# Side-chain substitutions in a minibinder against a Ruminococcus YbaK domain protein

Target, a YbaK/aminoacyl-tRNA synthetase-associated domain-containing protein from Ruminococcus: MNADALLLYSYLMRQDIPFTRFCHPAYRDRTQWIQSLKKSKLEPVFPVCRVFVSTTGSFLLMLGTDAETVSPPESYAPAEPAELQQICEILHCQPHTLSPMGLLFDQEHLCRMRADSTLRQSKLLCFSPCSDTSSVLMTPEAFFQQFLPAFQHK

Starting design, a 66-residue minibinder: SAHVANSDVPEAEAARRRKILRELAAELGGDALTPQEIEFIARLDDKDFKYVVRFLRQLVEEKRRQ

Computed backbone of the complex, before any changes:
Amino acid sequence: MNADALLLYSYLMRQDIPFTRFCHPAYRDRTQWIQSLKKSKLEPVFPVCRVFVSTTGSFLLMLGTDAETVSPPESYAPAEPAELQQICEILHCQPHTLSPMGLLFDQEHLCRMRADSTLRQSKLLCFSPCSDTSSVLMTPEAFFQQFLPAFQHK
Amino acid sequence: SAHVANSDVPEAEAARRRKILRELAAELGGDALTPQEIEFIARLDDKDFKYVVRFLRQLVEEKRRQ
Repeated sequence: MNADALLLYSYLMRQDIPFTRFCHPAYRDRTQWIQSLKKSKLEPVFPVCRVFVSTTGSFLLMLGTDAETVSPPESYAPAEPAELQQICEILHCQPHTLSPMGLLFDQEHLCRMRADSTLRQSKLLCFSPCSDTSSVLMTPEAFFQQFLPAFQHK
Repeated sequence: SAHVANSDVPEAEAARRRKILRELAAELGGDALTPQEIEFIARLDDKDFKYVVRFLRQLVEEKRRQ
């Protein structure tokens, strides 16, 4: 069992944040991940997480749909491979499991999250719990109103 | 901040918690938790530890029904 996923599920339960856990075989990429969730019959949206780095070295995670049209603030540049590896270590993720759920592990408050407002229009969101063998499903209300505020004040 | 972090747990309590975690891990398949994971969970504050145990017990019950 992945302990980081365990800690995340326990945190959500303690905070009374509604979610569904769905278990599946390990996936290697987004295409396989989406395919794995077809057995759930829930048809969630799978947000894409893009990473940027400020001139002062802080990280910005931009969460959106498949569209790559949303630009970061001018003081941010796309993360280079070494910086991507660094943020994955901070968030207890791999590149293919990179997730806002990993903000739970950002003890030094190095990461900010900006989520595209169009995600609020979806019925259900699917996130990696920093593991490729299960998925966290939650409504936009649970994500934007209950989960994310605890990490937005960095 | 809502971040999960270790706290200063007395060694006697940490030892008791590690025993609980090892027993639950054995129920789930032996290698469900690594020694490093057990040590980290054992030193969480009391509320976080209790919810981790509660969730693990739910997983054990799910496994028993399969």

The site centred on the target's N-terminal helix. The binder's third helix lay against target Leu6, Tyr9, Ser10, Met13 and Arg14 and reached Arg21 on a strand. Its second helix and adjoining loops met target Met1, Ala3 and Leu7, while its N-terminal loop touched a patch around target Leu104, Gln107 and Phe151.

All structures and binding outcomes here came from computation, and none was measured in the laboratory. Each trial was made on, and compared with, the best design up to that point, called the working design.

Trial 1. With Ala2Ser, Val52Ile and Phe55Tyr, the binder was predicted to bind less avidly. Ala2, in the N-terminal loop, had rested on target Phe151. In the third helix, Val52 had met target Leu6 and Ser10, and Phe55 had lain against Leu6, Tyr9, Met13 and Arg21. The variant could not be placed reliably on the target. Added hydroxyls or bulk may have disturbed these largely nonpolar contacts, but no single substitution could be blamed.

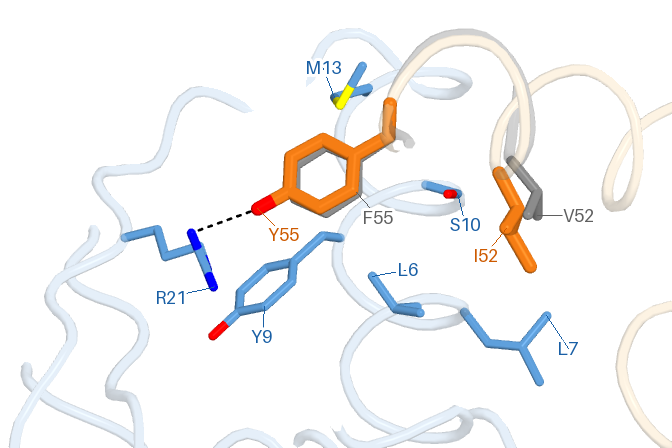
Phe55Tyr and Val52Ile near target Leu6, Tyr9, Ser10 and Met13, with old side chains in gray, new ones in orange and target residues in blue. Throughout, dashed lines are the polar contacts of just the one model drawn; the text counts only contacts that most of the models share.

Trial 2. Next to the working design, the variant with Leu33Arg, Asp48Gln and Phe55Trp bound worse in the prediction. Leu33, in a loop, had only grazed target Leu6, whereas Asp48, in the third helix, had formed a salt bridge with target Arg14. Neutral glutamine could not supply that charge pairing, and tryptophan needed more room than Phe55. No dependable binding geometry emerged, and the three effects could not be separated. The starting design was retained.

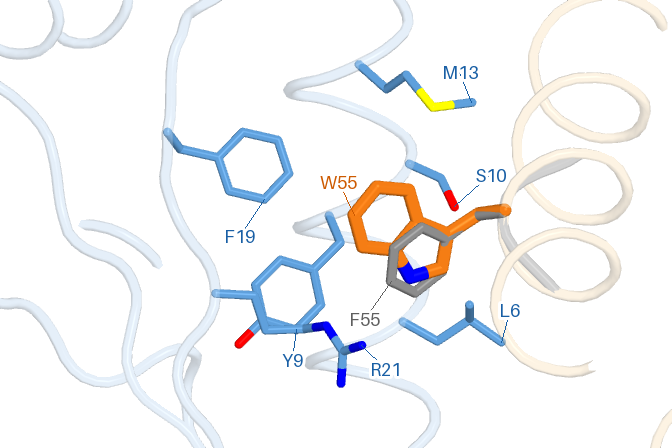
Phe55Trp near target Leu6, Tyr9, Met13 and Arg21, with the variant laid onto the earlier design's pose.

Trial 3. The predicted effect of Tyr51Trp was to improve binding. Both rings, projecting from the third helix, packed against target Met13 and Arg14. The larger indole probably covered more of the methionine and of the arginine's hydrocarbon stem. Elsewhere, binder Leu59 gained contact with target Arg21, while binder His3 lost its hydrogen bonds to the backbone of target Leu103 and Asp106. This variant became the working design.

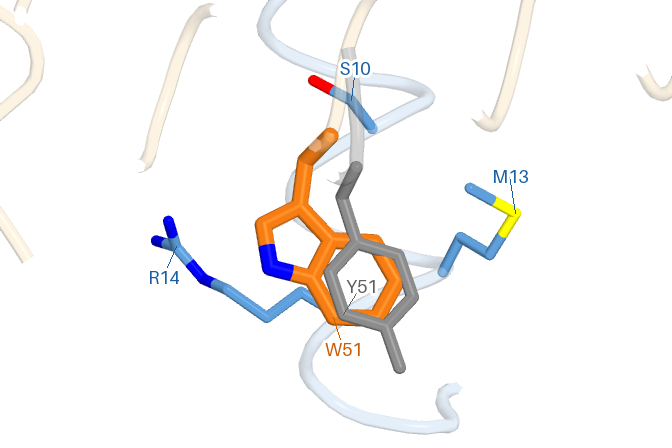
Tyr51Trp beside target Ser10, Met13 and Arg14.

Trial 4. With Leu33Phe, the binder was expected to bind much as before. The loop leucine had scarcely reached target Met1 and Leu6, and phenylalanine packed against both. The ring suited these nonpolar neighbours, yet the closer contact brought no evident benefit, and Leu33 was kept.

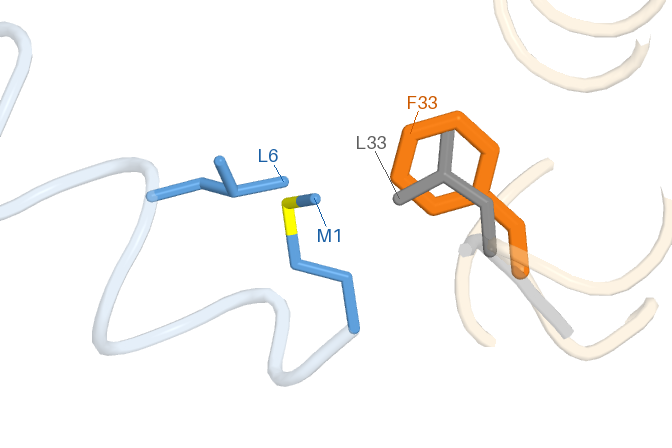
Leu33Phe beside target Met1 and Leu6.

Trial 5. Compared with the working design, the Leu59Tyr variant was predicted to bind worse. Late in the third helix, tyrosine lay against target Met1 and Arg21 just as leucine had, and binder Phe55 regained a contact with Arg21. These contacts did not explain the decline. Leucine stayed.

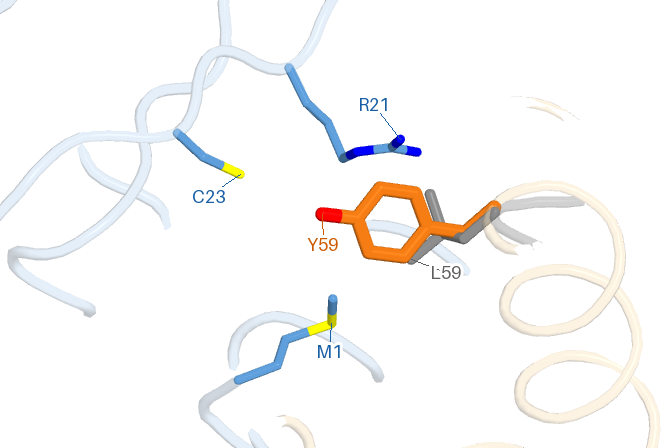
Leu59Tyr near target Met1, Arg21 and Cys23.

Trial 6. What Trp51Glu did to computed binding was reduce it sharply. The indole had covered target Met13 and Arg14, and with glutamate the model found no convincing complex. A carboxylate could in principle have paired with Arg14, but this possibility apparently did not make up for the lost aromatic surface.

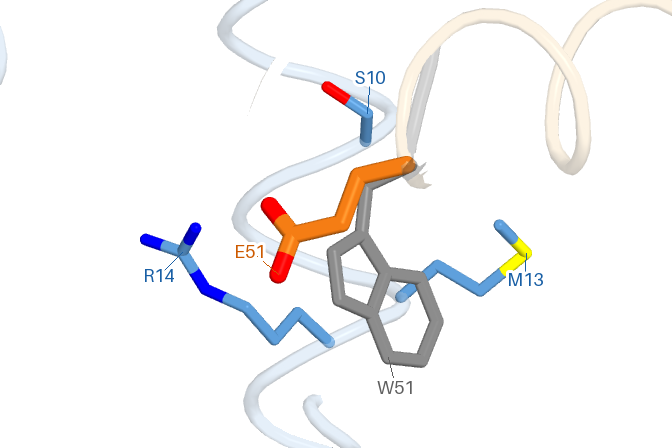
Trp51Glu near target Ser10, Met13 and Arg14, with the variant superimposed on the earlier design's pose.

Trial 7. With Trp51Asp, the binder was predicted to bind far less avidly, and its placement was again uncertain. Aspartate, shorter than glutamate, offered even less surface to target Met13 and Arg14. The four residues seen at position 51 together suggested that broad packing mattered more there than complementary charge. Trp51 remained.

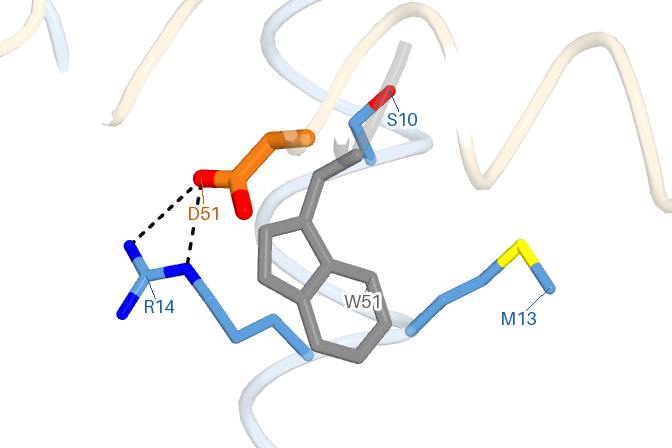
Trp51Asp near target Ser10, Met13 and Arg14.

Trial 8. Against the working design, the Phe55Ala variant bound far worse in the model. Phe55 had bridged target Leu6, Tyr9 and Met13 from the middle of the third helix, and without it no reliable arrangement of the two chains was found. Alanine suits a helix well, so the likely cause was the loss of packing when the ring shrank to a methyl group. Phenylalanine was kept.

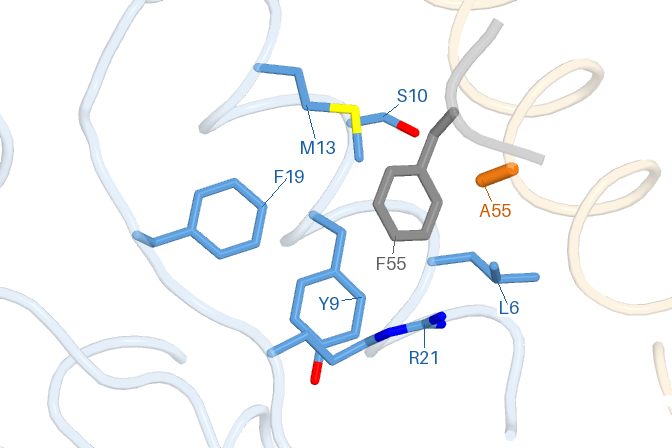
Phe55Ala near target Leu6, Tyr9, Ser10 and Met13.

Trial 9. Val4Ala did essentially nothing to predicted binding. In the working design, this N-terminal loop valine only brushed target Gln107, and alanine made no lasting contact. There was apparently little to lose with the loop in this arrangement. The substitution was not adopted.

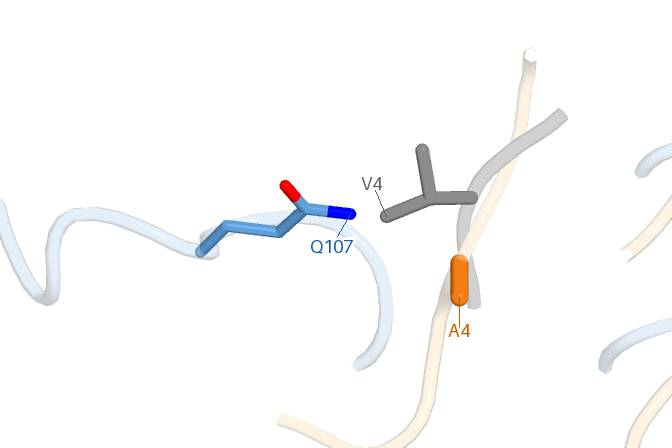
Val4Ala near target Gln107.

Trial 10. With Val4Leu, Phe40Gly and Leu44Asp, the binder was expected to bind much less avidly. Val4 had been marginal, but Phe40 in the second helix had packed on target Ala3 and Leu7, and Leu44 in the following loop on Leu7. The variant had no well-defined position on the target. Glycine may have loosened the helix, and aspartate would have set a charge beside a leucine, though neither was tested alone. All three substitutions were dropped.

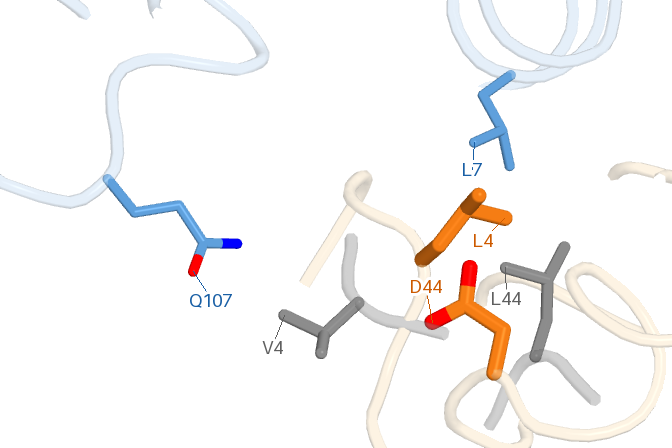
Val4Leu and Leu44Asp, with target Gln107 and Leu7.

Trial 11. Next to the working design, the Val52Phe variant was computed to bind far worse. From the third helix, valine had lightly touched target Leu6, Leu7 and Ser10, whereas the phenylalanine variant could not be placed with confidence. Light contact need not mean spare room, and the ring probably crowded the two helices. The earlier set containing Val52Ile was consistent with that reading. Valine stayed.

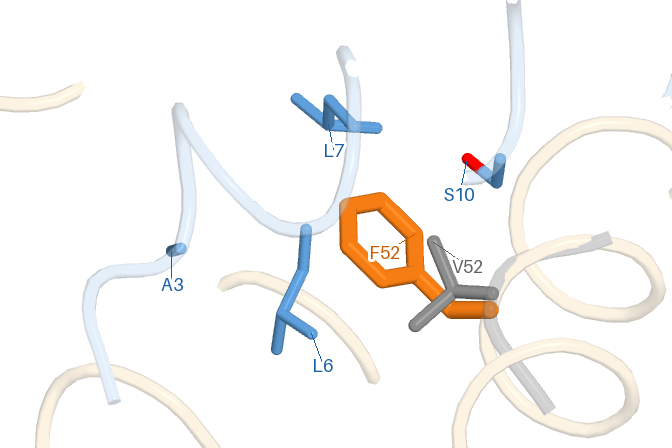
Val52Phe near target Ala3, Leu6, Leu7 and Ser10, with the variant laid onto the earlier design's pose.

Trial 12. The modelled effect of Phe40Arg was to improve binding. Packing against target Ala3 and Leu7 gave way to a salt bridge with target Asp4, and binder Glu37 gained contact with target Asn2. Arginine's long, positively charged side chain apparently made better use of this spot beside an acidic residue. The ring was therefore dispensable, which cautioned against blaming its loss alone for trial 10. Arg40 entered the working design.

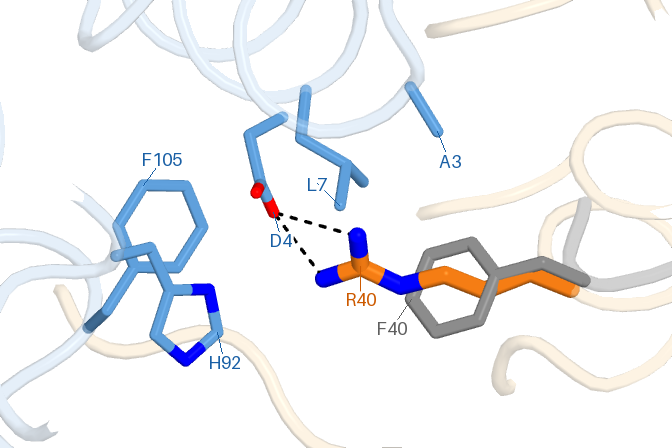
Phe40Arg near target Ala3, Asp4, Leu7 and His92.

Trial 13. With His3Tyr, Ala32Val and Leu44Val, all in loops, the binder was predicted to bind more avidly. His3 had rested on target Gln107, whereas tyrosine lay against Leu103, Leu104, Asp106, His109 and Phe151, a partly nonpolar patch suited to an aromatic ring. Val32 kept the backbone hydrogen bond to target Met1 and added packing against it, and Val44 preserved the contact with target Leu7. Binder Val4 also gained contact with target Phe105. Credit could not be divided among the substitutions, and all three were carried forward.

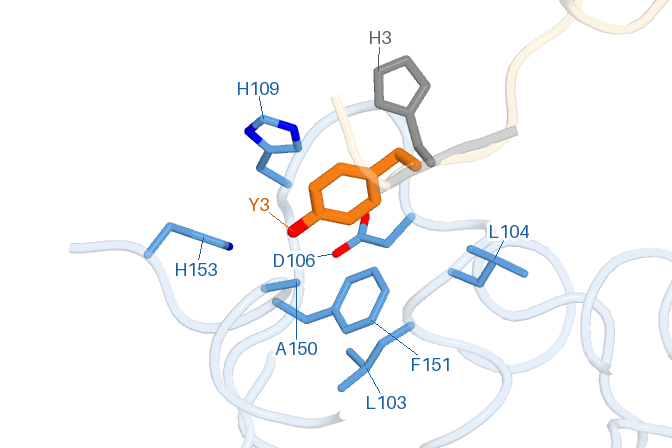
His3Tyr among target Leu103, Leu104, Asp106, His109 and Phe151.

Trial 14. The variant with Asn6Gln, Lys19Arg and Arg54Lys bound about as well as the working design in the prediction. Position 6, in the N-terminal loop, lost a faint contact with target Gln107, and position 19, in the first helix, had no stable target contact either way. In the third helix, lysine packed on target Met13 as arginine had, presumably through its similar stem. Binder Phe55 and Glu62 gained contacts with target Arg21, the latter a salt bridge, while binder Tyr3 lost touch with target Leu103. These conservative substitutions were not kept.

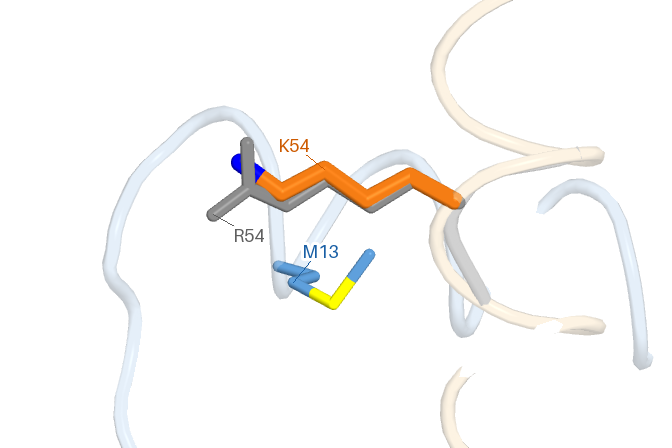
Arg54Lys beside target Met13.

Trial 15. Gln58Lys left computed binding essentially unchanged. Both side chains only skimmed target Met13 from the third helix, and the new charge found no partner on the target. Gln58 was retained.

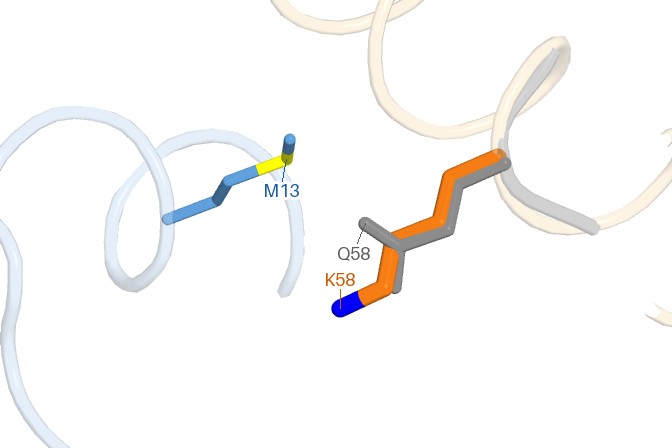
Gln58Lys near target Met13.

Trial 16. With Val4Ala, Gln58Ser and Leu59Phe, the binder was predicted to bind far less avidly. Val4 by now packed on target Leu7, Leu104 and Phe105 and shared a backbone hydrogen bond with Leu104, whereas alanine kept only Leu7. Binder Ala2 also lost target Phe151, and Tyr3 lost Leu103 and Asp106. Ser58 still skimmed target Met13, and Phe59 still met Met1 and Arg21. New contacts from binder Phe55 and Glu62 to those last two residues evidently did not compensate. Val4Ala, harmless in trial 9, may have become costly once the loop was more closely engaged. However, a ring at position 59 had also fared poorly in trial 5, so the cause remained unresolved.

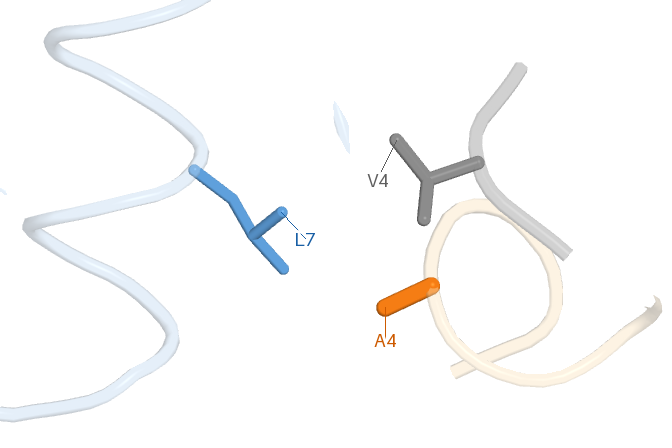
Val4Ala near target Leu7, with the old binder laid onto the new pose.

The best design overall was that of trial 13, carrying His3Tyr, Ala32Val, Phe40Arg, Leu44Val and Tyr51Trp. It was predicted to bind far better than the starting design, with a confidently modelled interface.

Final design: SAYVANSDVPEAEAARRRKILRELAAELGGDVLTPQEIERIARVDDKDFKWVVRFLRQLVEEKRRQ

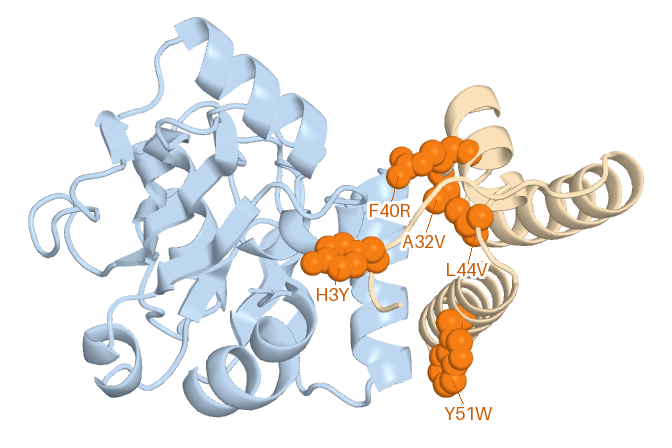
The whole final complex, with the target in pale blue, the binder in pale orange and side chains that differ from the start as orange spheres.

The predictions favored a binder whose third helix carried two aromatic side chains: tryptophan at position 51 over target Met13 and Arg14, and phenylalanine at 55 against Leu6, Tyr9 and Met13. Beside them they favored a compact valine at 52 and leucine at 59. At position 40 they preferred arginine, which in the final model paired with target Asp4 and hydrogen-bonded to His92. With less certainty about each residue's share, they supported Tyr3 and Val4 on the patch around target Leu104, Val32 on Met1 and Val44 on Leu7. The substitutions they weighed against were acids at 51, removal of the ring at 55, phenylalanine at 52 and tyrosine at 59, while Leu33Phe and the similar side chains tried at 6, 19, 54 and 58 offered no predicted advantage.